The target is a phage protein, and its residues carry no prefix: MSQDLLQVIKKAAMDAVETSNPMMIAFGTIESLNPLVVYIEQKASFDEFFLIQTETFKRYTDKKIGDKLVLIRMQGGQQYLILDRM

The starting antibody Fv, with heavy (H:) and light (L:) chains each numbered sequentially: VH: DVQLQESGPSLVKPSQTLSLTCSVTGDSITNGFWSWIRKFPGNRLEYMGYVDTDGGTKYNPSLKSRISITRDTSKNQYYLDLNSVTTEDTATYYCANIQLEYWGQGTLVTVSA VL: DIVLTQSPATLSVTPGNSVSLSCRASQSVKKLLHWYQQKSHESPRLLIKYASRLESGIPSRFRGRGRGTRFRLSINSVETEDFGMYFCQQRAGFPFTFGGGTKLEIK

The two are predicted to dock like this:
């Protein structure tokens, strides 16, 4: 009985968190340069409209197709911040 | 391969809500962003908006509070609702992925009294 | 909104000849511009991504070029199946706008 109530409360809390679209770590691969296109693993390819680049990342002169990236999906789920190369 | 198909009524009366369904096969709608586009008589295309991987949306400001895009992940479907339609909303409506690589066949919706 | 202006509005050509279609943006879209073909009673078909990248399955007679505000789609040796509407679309700013189209028709 108290265990059943706790499970209901836990499920409601998890559902509330999920609907807030929290920040999550994502991994991607550079698919194209000029313009930048990144394939987000088990999702899709995203062009620069959906990507936020740091000045540090922009300044790399040796970026290449196939480079692995660590990204953060921003809260709200509509943009990805490129943290760095892996 | 990803396939999309629009469905819904072909005739809607002015002031009512236009409601369409896009059925997606070959991929989960949680794996990408999904779009609605329309083509007016006279060959003008308008990007209407999209729903993201988590159910969030972005809408063309020209449609403002009239548009709603929703989804049902258990059915692998997403939906368009356009409120308070007028004859100017008569168009062929397409669903497509965010990259606009895969399009449904389109459905003509006529708004008339 | 970013406005895309396509010219000419209509282009008449004899099969076998080559053509070039123009798309001009009201502000720079870098290379974030796609080209689509739409034949009567069909959905749009992606031809060229990112100004110059030919989509898989599209014949090599199609070629895109340009950056910034000026873009062209070329078709070498037009074939009868190429007749229809051609649209450019930008992805640099939301809403993702389309050009008004160029109708390619038989002369």
């Amino acid at each position: 009985m108290s265990q059943d109530l706790l499970q209901v409360i836990k499920k409601a809390a998890m559902d509330a968190v999920e609907t807030s679209n929290p920040m999550m770590i994502a991994f991607g691969t550079i698919e194209s340069l000029n313009p930048l296109v990144v394939y987000i693993e088990q999702k899709a390819s995203f062009d620069e409209f959906f990507l936020i680049q740091t000045e540090t990342f922009k300044r790399y002169t040796d970026k290449k197709i196939g480079d692995k990236l660590v990204l953060i999906r921003m809260q709200g789920g509509q943009q990805y911040l490129i943290l760095d190369r892996m | 391969d990803v396939q999309l198909q629009e469905s819904g009524p072909s005739l809607v009366k002015p002031s009512q809500t236009l409601s369409l369904t896009c059925s997606v096969t070959g991929d989960s709608i949680t794996n990408g962003f999904w779009s609605w586009i329309r083509k007016f008589p006279g060959n003008r295309l308008e990007y209407m908006g999209y729903v993201d991987t988590d159910g969030g949306t972005k809408y063309n400001p020209s449609l403002k509070s009239r548009i709603s895009i929703t989804r049902d992940t258990s059915k692998n479907q997403y939906y368009l609702d356009l409120n308070s339609v007028t004859t100017e909303d008569t168009a062929t409506y397409y669903c497509a992925n965010i990259q606009l690589e895969y399009w449904g066949q389109g459905t003509l919706v006529t708004v008339s009294a | 909104d970013i406005v895309l202006t396509q010219s000419p509005a209509t282009l008449s050509v004899t099969p076998g000849n080559s053509v070039s279609l123009s798309c001009r943006a009201s502000q720079s879209v870098k290379k974030l511009l796609h080209w689509y073909q739409q034949k009567s009673h069909e959905s749009p078909r992606l031809l060229i991504k990112y100004a110059s990248r030919l989509e898989s399955g599209i014949p090599s007679r199609f070629r895109g070029r340009g950056r910034g505000t000026r873009f062209r789609l070329s078709i070498n040796s037009v074939e009868t199946e190429d007749f229809g509407m051609y649209f450019c679309q930008q992805r640099a700013g939301f809403p993702f706008t389309f050009g008004g189209g160029t109708k390619l028709e038989i002369k």

All structures and outcomes here come from a structural model and remain unverified by experiment.

I'm worried that H:T57E, L:L32R and L:A92G might wreck binding. Should I be?

Prediction: Yes, binding is expected to worsen sharply. In the starting design, the first parent, H:T57 in CDR-H2 makes a backbone hydrogen bond with Q78, L:L32 in CDR-L1 rests on P35, and L:A92 in CDR-L3 grazes F49. The candidate has no reliable pose. A charged arginine may suit the nonpolar proline ring poorly, but no mutation can be singled out. The parent stays.

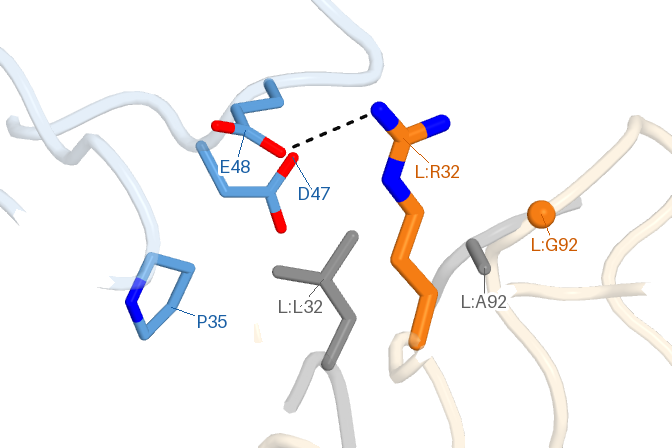
L:L32R and L:A92G near P35, D47 and E48, with old side chains in gray, new ones in orange and target residues in blue. The close-ups each come from a single predicted structure, whose polar contacts are dashed; only those that persist from model to model count as bonds in the text.

Can you tell me whether L:L32A, L:Y50R and L:R91K together improve or worsen binding?

Prediction: They worsen it greatly in the model, which cannot place the candidate with confidence. In the parent, L:Y50 in CDR-L2 lies against P35, V37 and D47, while L:R91 in CDR-L3 forms a salt bridge with D47. Lysine keeps that charge, but losing both the leucine and the aromatic ring plausibly uncovers P35. None is kept.

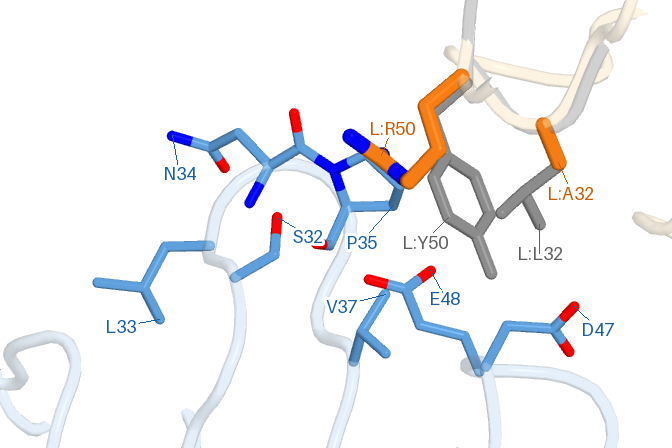
L:Y50R and L:L32A, laid onto the parent's pose, near P35, V37 and D47.

Suppose H:Y50F, L:L32D and L:Y50N were introduced. What would happen to binding?

Prediction: It would probably weaken severely, and no trustworthy pose emerges. H:Y50 in CDR-H2 touches F50 and Q78 and hydrogen-bonds to Q78, which a phenylalanine side chain cannot do. The light-chain mutations put small polar groups where nonpolar surface covered P35, one of them an acid near D47. Any of these could be costly, and the parent stands.

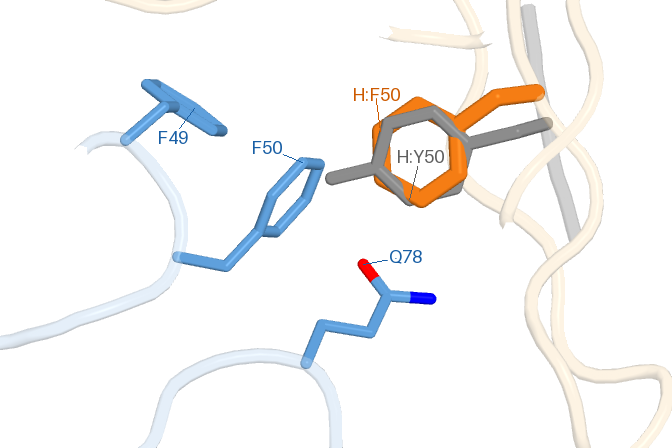
H:Y50F beside F49, F50 and Q78.

Is binding impaired by H:F33Y and H:Q99N?

Prediction: Not at all; modelled binding is enhanced. The ring at H:33 in CDR-H1 stays against F46 and F50, trading its contact with Q78 for a hydrogen bond to the G77 backbone, presumably through the new hydroxyl. The shorter H:N99 in CDR-H3 still bonds to the S45 backbone. Elsewhere, H:N31 gains contact with K43 and L:K30 loses its salt bridge to E48. The pair shares the credit, and this candidate becomes the parent.

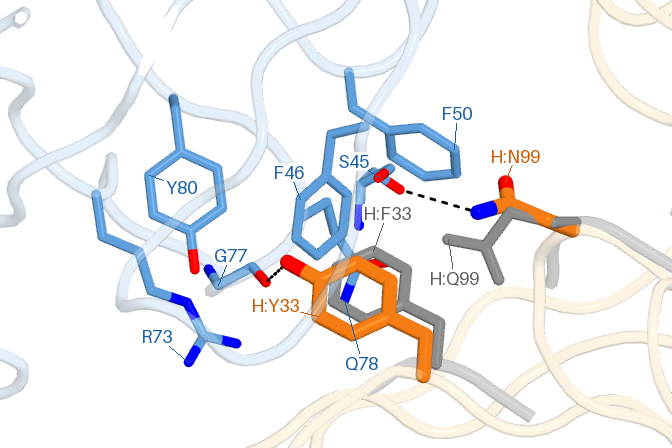
H:F33Y and H:Q99N among S45, F46, F50, G77 and Q78.

Should I worry that H:K58L, L:K31Y and L:A92G might wreck binding?

Prediction: Binding is predicted to worsen, though not drastically. H:K58 in CDR-H2 only brushes F49 and Q78, and leucine brushes Q78 alone. L:31 in CDR-L1 touches P35 as either lysine or tyrosine, and L:92 stays at the fringe of F49. These small shifts do not explain the decline. The parent is retained.

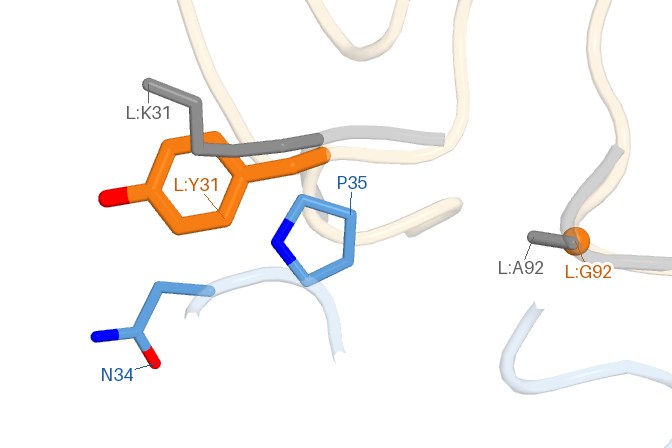
L:K31Y and L:A92G with N34 and P35.

Do H:Y50L, H:G56Y and L:L32I improve or worsen binding?

Prediction: They worsen modelled binding by a wide margin, leaving no dependable pose. Leucine at H:50 lacks the ring that met F50 and the hydroxyl available to Q78. H:G56 in CDR-H2 skims Q78, so a tyrosine there may be crowded, and isoleucine reshapes the side chain that met P35. All are dropped.

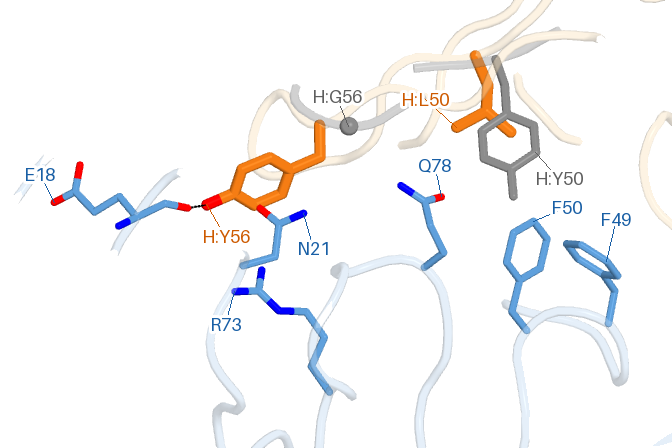
H:G56Y and H:Y50L near F50, R73 and Q78.

Suppose the binder received H:N31R, H:T53D and L:R53Q. How would binding respond?

Prediction: It would likely improve. H:31 in CDR-H1 extends its contact from K43 to Q42 and gains a backbone-to-backbone hydrogen bond with A44. H:53 in CDR-H2 exchanges a hydrogen bond with R73 for salt bridges to K43 and R73, suggesting that an acid suits this basic patch. L:Q53 in CDR-L2 keeps the bond to S32 but not that to the L33 backbone of the target. H:D52 gains a bond to the Q78 backbone and L:Y50 one to D47, while H:Y33 loses its bond to G77. All three mutations carry forward.

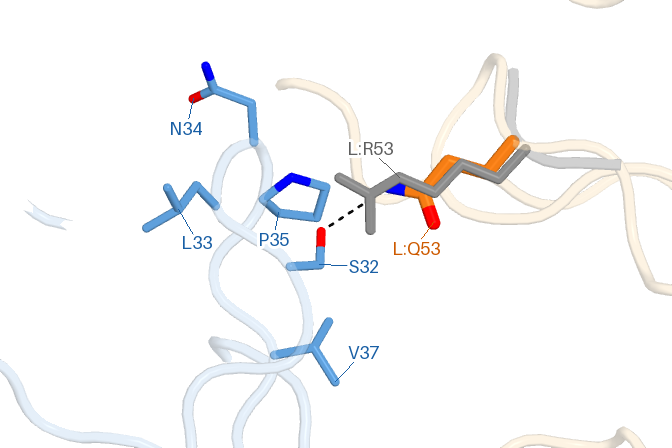
L:R53Q beside target residues S32, L33 and N34.

Is binding impaired by H:N99E, L:L32I and L:Y50H?

Prediction: Yes, modelled binding is impaired. H:E99 loses the bond to the S45 backbone, perhaps because a carboxylate cannot donate hydrogen bonds as an amide can. L:I32 keeps P35 and adds E48, but the smaller L:H50 holds only P35, giving up V37 and D47. The bonds from H:R31 to A44 and L:Q53 to S32 also disappear. The parent stays.

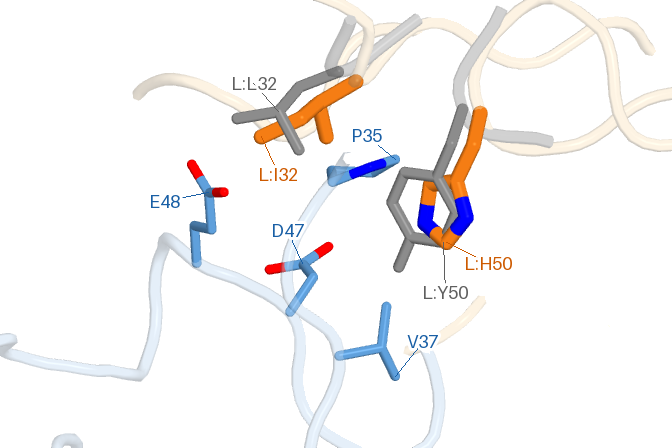
L:Y50H and L:L32I near P35, V37, D47 and E48.

I'm worried about what H:D53E, L:L32P and L:F94V might do to binding. Should I be?

Prediction: Yes, a large loss is predicted. The longer H:E53 keeps the R73 salt bridge and bonds to Y80, but no longer pairs with the charge of K43. L:P32 loses steady contact with the target, and L:V94 in CDR-L3 offers F49 less surface than phenylalanine does. The L:R91 salt bridge and the bonds to A44 and S32 also go, suggesting a broadly loosened fit. Nothing carries forward.

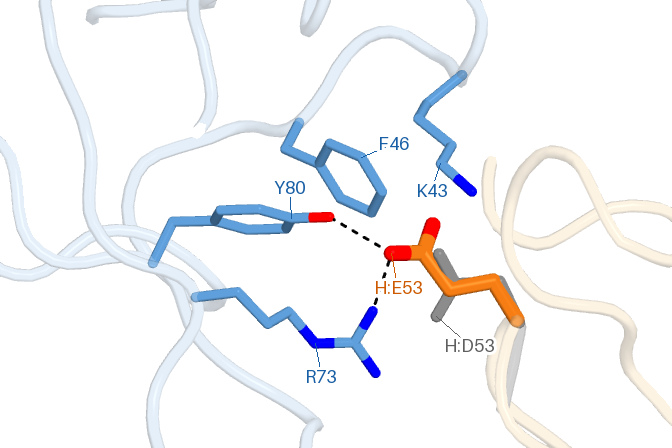
H:D53E among K43, F46, R73 and Y80.

Can you tell me whether H:R31Q and H:D54Y improve or worsen binding?

Prediction: Neither; they look neutral in the model. H:Q31 retains Q42 but loses K43 and the A44 bond. In CDR-H2, H:Y54 still touches N21 and lies against R73 where aspartate formed a salt bridge. Ring packing may compensate for the lost charge pair. The parent is unchanged.

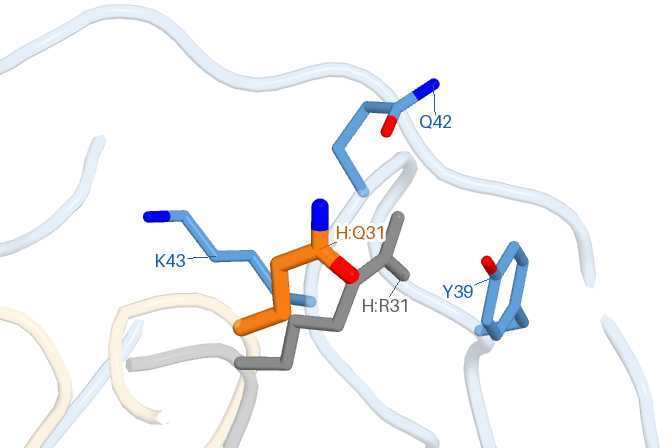
H:R31Q near Y39, Q42 and K43.

Suppose H:Y33F and L:R91S were introduced. What would happen to binding?

Prediction: Probably little change at all. H:F33 keeps F46, F50 and Q78, losing the hydrogen bond that tyrosine makes to the Q78 backbone in this parent. L:S91 gives up the D47 salt bridge and only grazes D47 and F49. H:N99 also loses its S45 bond, and L:F96 its contact with F50. The ring at H:33 therefore seems to matter more than these polar links. Neither mutation is adopted.

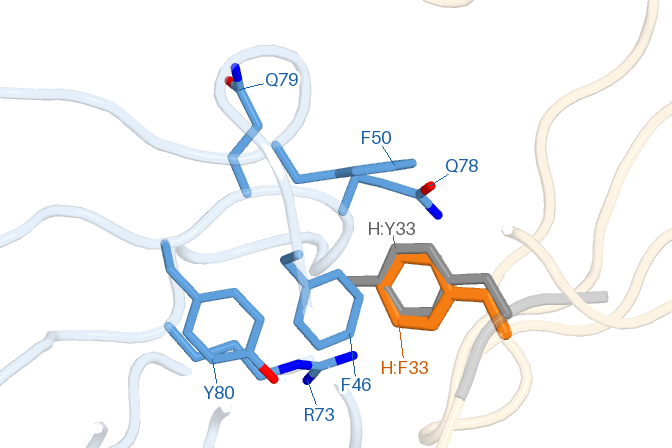
H:Y33F beside F46, F50 and Q78.

Is binding impaired by H:G32E, H:I98V and L:K31Y?

Prediction: No, it is expected to be enhanced. H:E32 in CDR-H1 settles against A44, which glycine hardly reached, and H:V98 in CDR-H3 keeps contact with F50. L:Y31 covers N34 and P35, which lysine only brushes in the parent. H:R31 swaps its A44 bond for one to the K43 backbone, and H:D53 loses packing against K43 but keeps its salt bridges. Fuller surface contact may explain the gain, although L:K31Y also appeared in an earlier, weaker candidate. This candidate is the new parent.

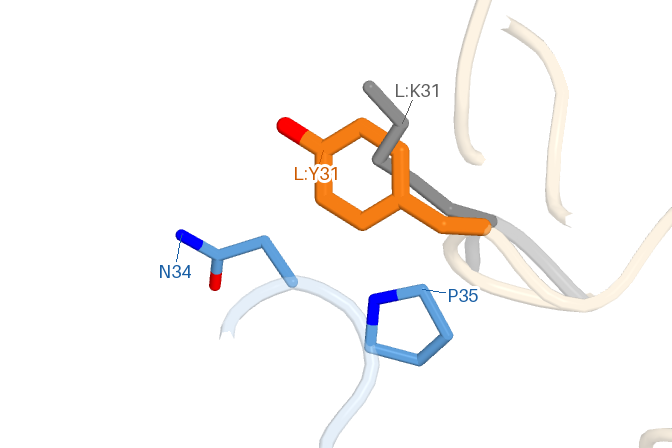
L:K31Y beside N34 and P35.

Might H:Y33R, H:D53F and H:D54S wreck binding?

Prediction: Yes, binding is predicted to fall steeply. H:R33 still meets F46 and F50 and bonds to the S45 backbone, but loses Q78. H:F53 lies against K43, A44 and F46, and H:S54 bonds to N21, so neither forms its former salt bridges. H:T30 and H:R31 also lose their bonds to K43. The new contacts apparently cannot make up for removing acids from a basic patch and putting a charge among aromatic rings. The parent stands.

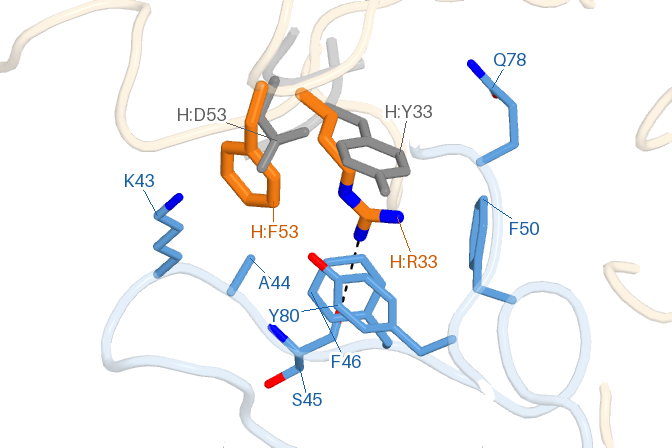
H:Y33R and H:D53F among K43, A44, S45, F46, F50 and Q78.

Would H:Y50R and H:D53S improve or worsen binding?

Prediction: They worsen it heavily in the model, with no credible pose. Arginine replaces the ring that met F50 and Q78, and serine cannot form salt bridges with K43 and R73. Both changes make CDR-H2 more positive, which may be unfavorable so near those basic residues. Both are discarded.

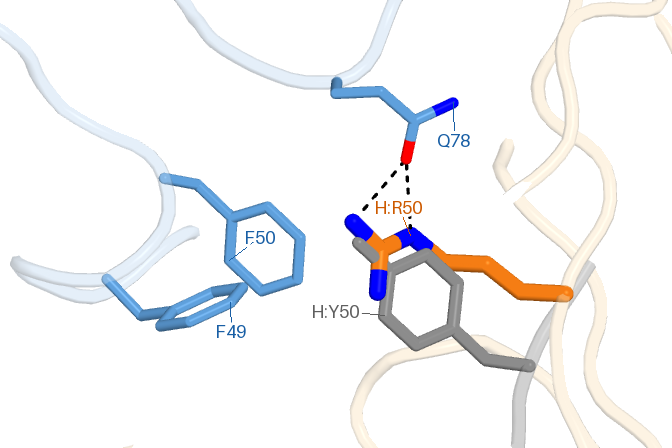
H:Y50R near F49, F50 and Q78.

Suppose H:R31N, H:D53T and L:Y31K were introduced. What would binding do?

Prediction: It would probably weaken. Each restores a starting residue. H:N31 touches K43 but loses Q42 and the bonds to the target backbone, H:T53 has a hydrogen bond to R73 in place of salt bridges, and L:K31 merely skims N34 and P35. H:T30 also loses its K43 bond. This supports the parent's residues as a group, and they stay.

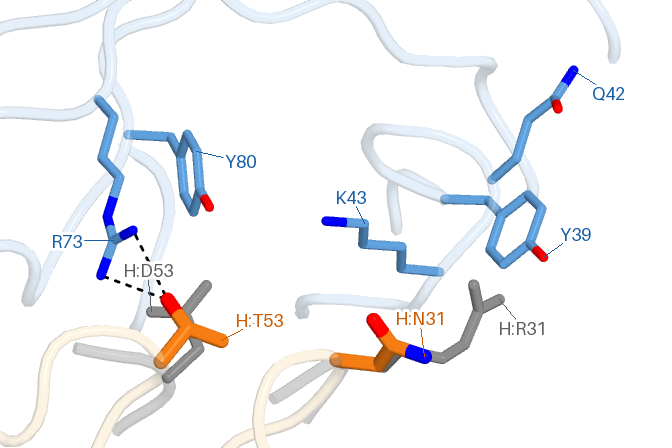
H:R31N and H:D53T near Q42, K43 and R73.

Is binding impaired by H:Y33I and L:F94V?

Prediction: Yes, modelled binding is badly impaired. H:I33 still touches F46 and F50 but loses Q78, while L:V94 remains against F49. H:Y50 shifts its packing from Q78 to F49. Since the nonpolar contacts persist, the likely lesson is that small branched side chains fill this aromatic region less well than rings do. The parent is kept.

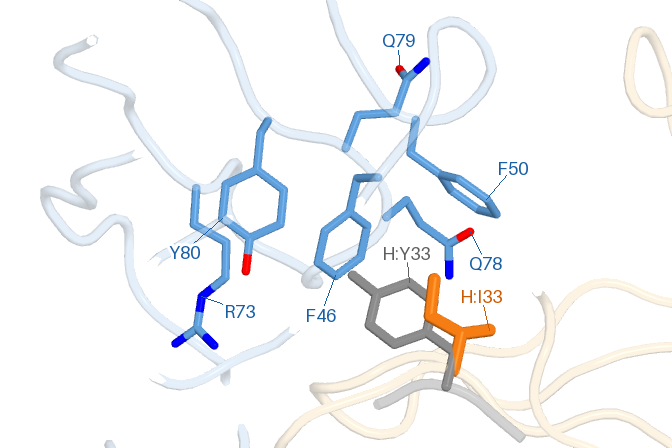
H:Y33I beside F46, F50 and Q78.

I'm worried that H:R31Q, H:D54S and L:K30E might wreck binding. Should I be?

Prediction: Somewhat; binding is predicted to worsen. H:Q31 only grazes Q42, K43 and A44, losing arginine's bonds to the target backbone. H:S54 reduces the R73 salt bridge to a hydrogen bond. L:K30 in CDR-L1 lightly touches E48, whereas glutamate, possibly repelled, makes no lasting contact. H:R31Q was tolerated earlier alongside H:D54Y, so it may not be the cause. The parent stays.

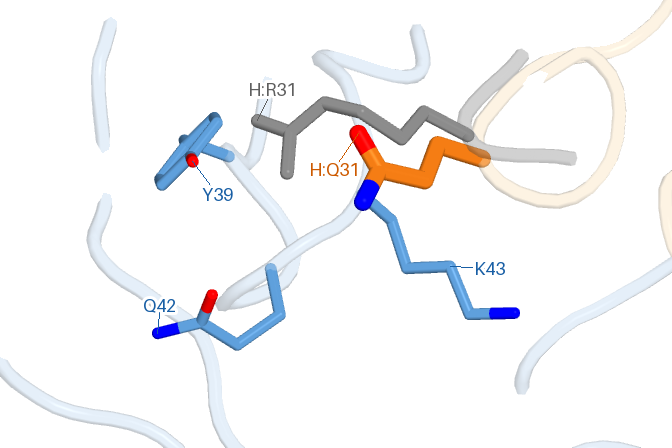
H:R31Q beside Y39, Q42 and K43.

The best design is this last parent, carrying H:N31R, H:G32E, H:F33Y, H:T53D, H:I98V, H:Q99N, L:K31Y and L:R53Q. It is predicted to bind far better than the starting design, with moderate confidence in its interface.

Its sequences are: VH: DVQLQESGPSLVKPSQTLSLTCSVTGDSITREYWSWIRKFPGNRLEYMGYVDDDGGTKYNPSLKSRISITRDTSKNQYYLDLNSVTTEDTATYYCANVNLEYWGQGTLVTVSA VL: DIVLTQSPATLSVTPGNSVSLSCRASQSVKYLLHWYQQKSHESPRLLIKYASQLESGIPSRFRGRGRGTRFRLSINSVETEDFGMYFCQQRAGFPFTFGGGTKLEIK

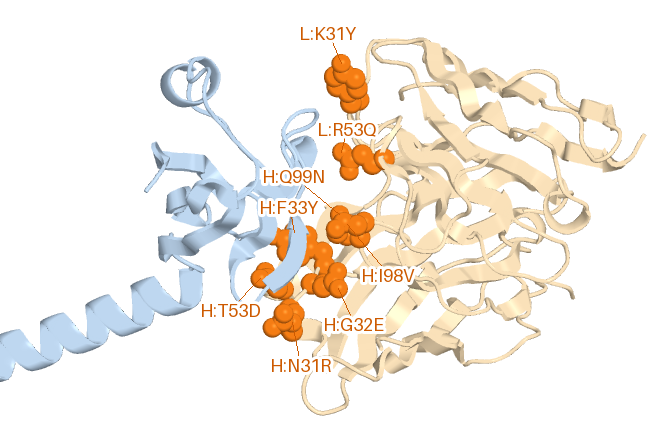
The whole final complex, with the target in pale blue, the binder in pale orange and the side chains that differ from the start as orange spheres.

Because mutations always came in groups, what this target wants is inferred from patterns. The predictions favor aromatic cover for F46 and the helical F49 and F50: tyrosine or phenylalanine at H:33, tyrosine at H:50, which also bonds to Q78, and phenylalanine at L:94, supported by L:F96 and a nonpolar H:98. Around P35 and D47 they favor L:L32 and L:Y50, with L:Y31 a plausible addition.

Facing K43 and R73, they favor an acidic CDR-H2, particularly aspartate at H:53, while H:54 can be aspartate or perhaps tyrosine. Along Q42 to S45, they favor the reach of H:R31 and H:E32 and an amide at H:99. The L:R91 salt bridge appears more dispensable.

The predictions argue against small aliphatic or positively charged replacements for the central rings, and against stripping the acid from H:53. Every candidate that replaces H:Y50, L:L32, L:Y50 or L:F94 is predicted to bind worse than its parent.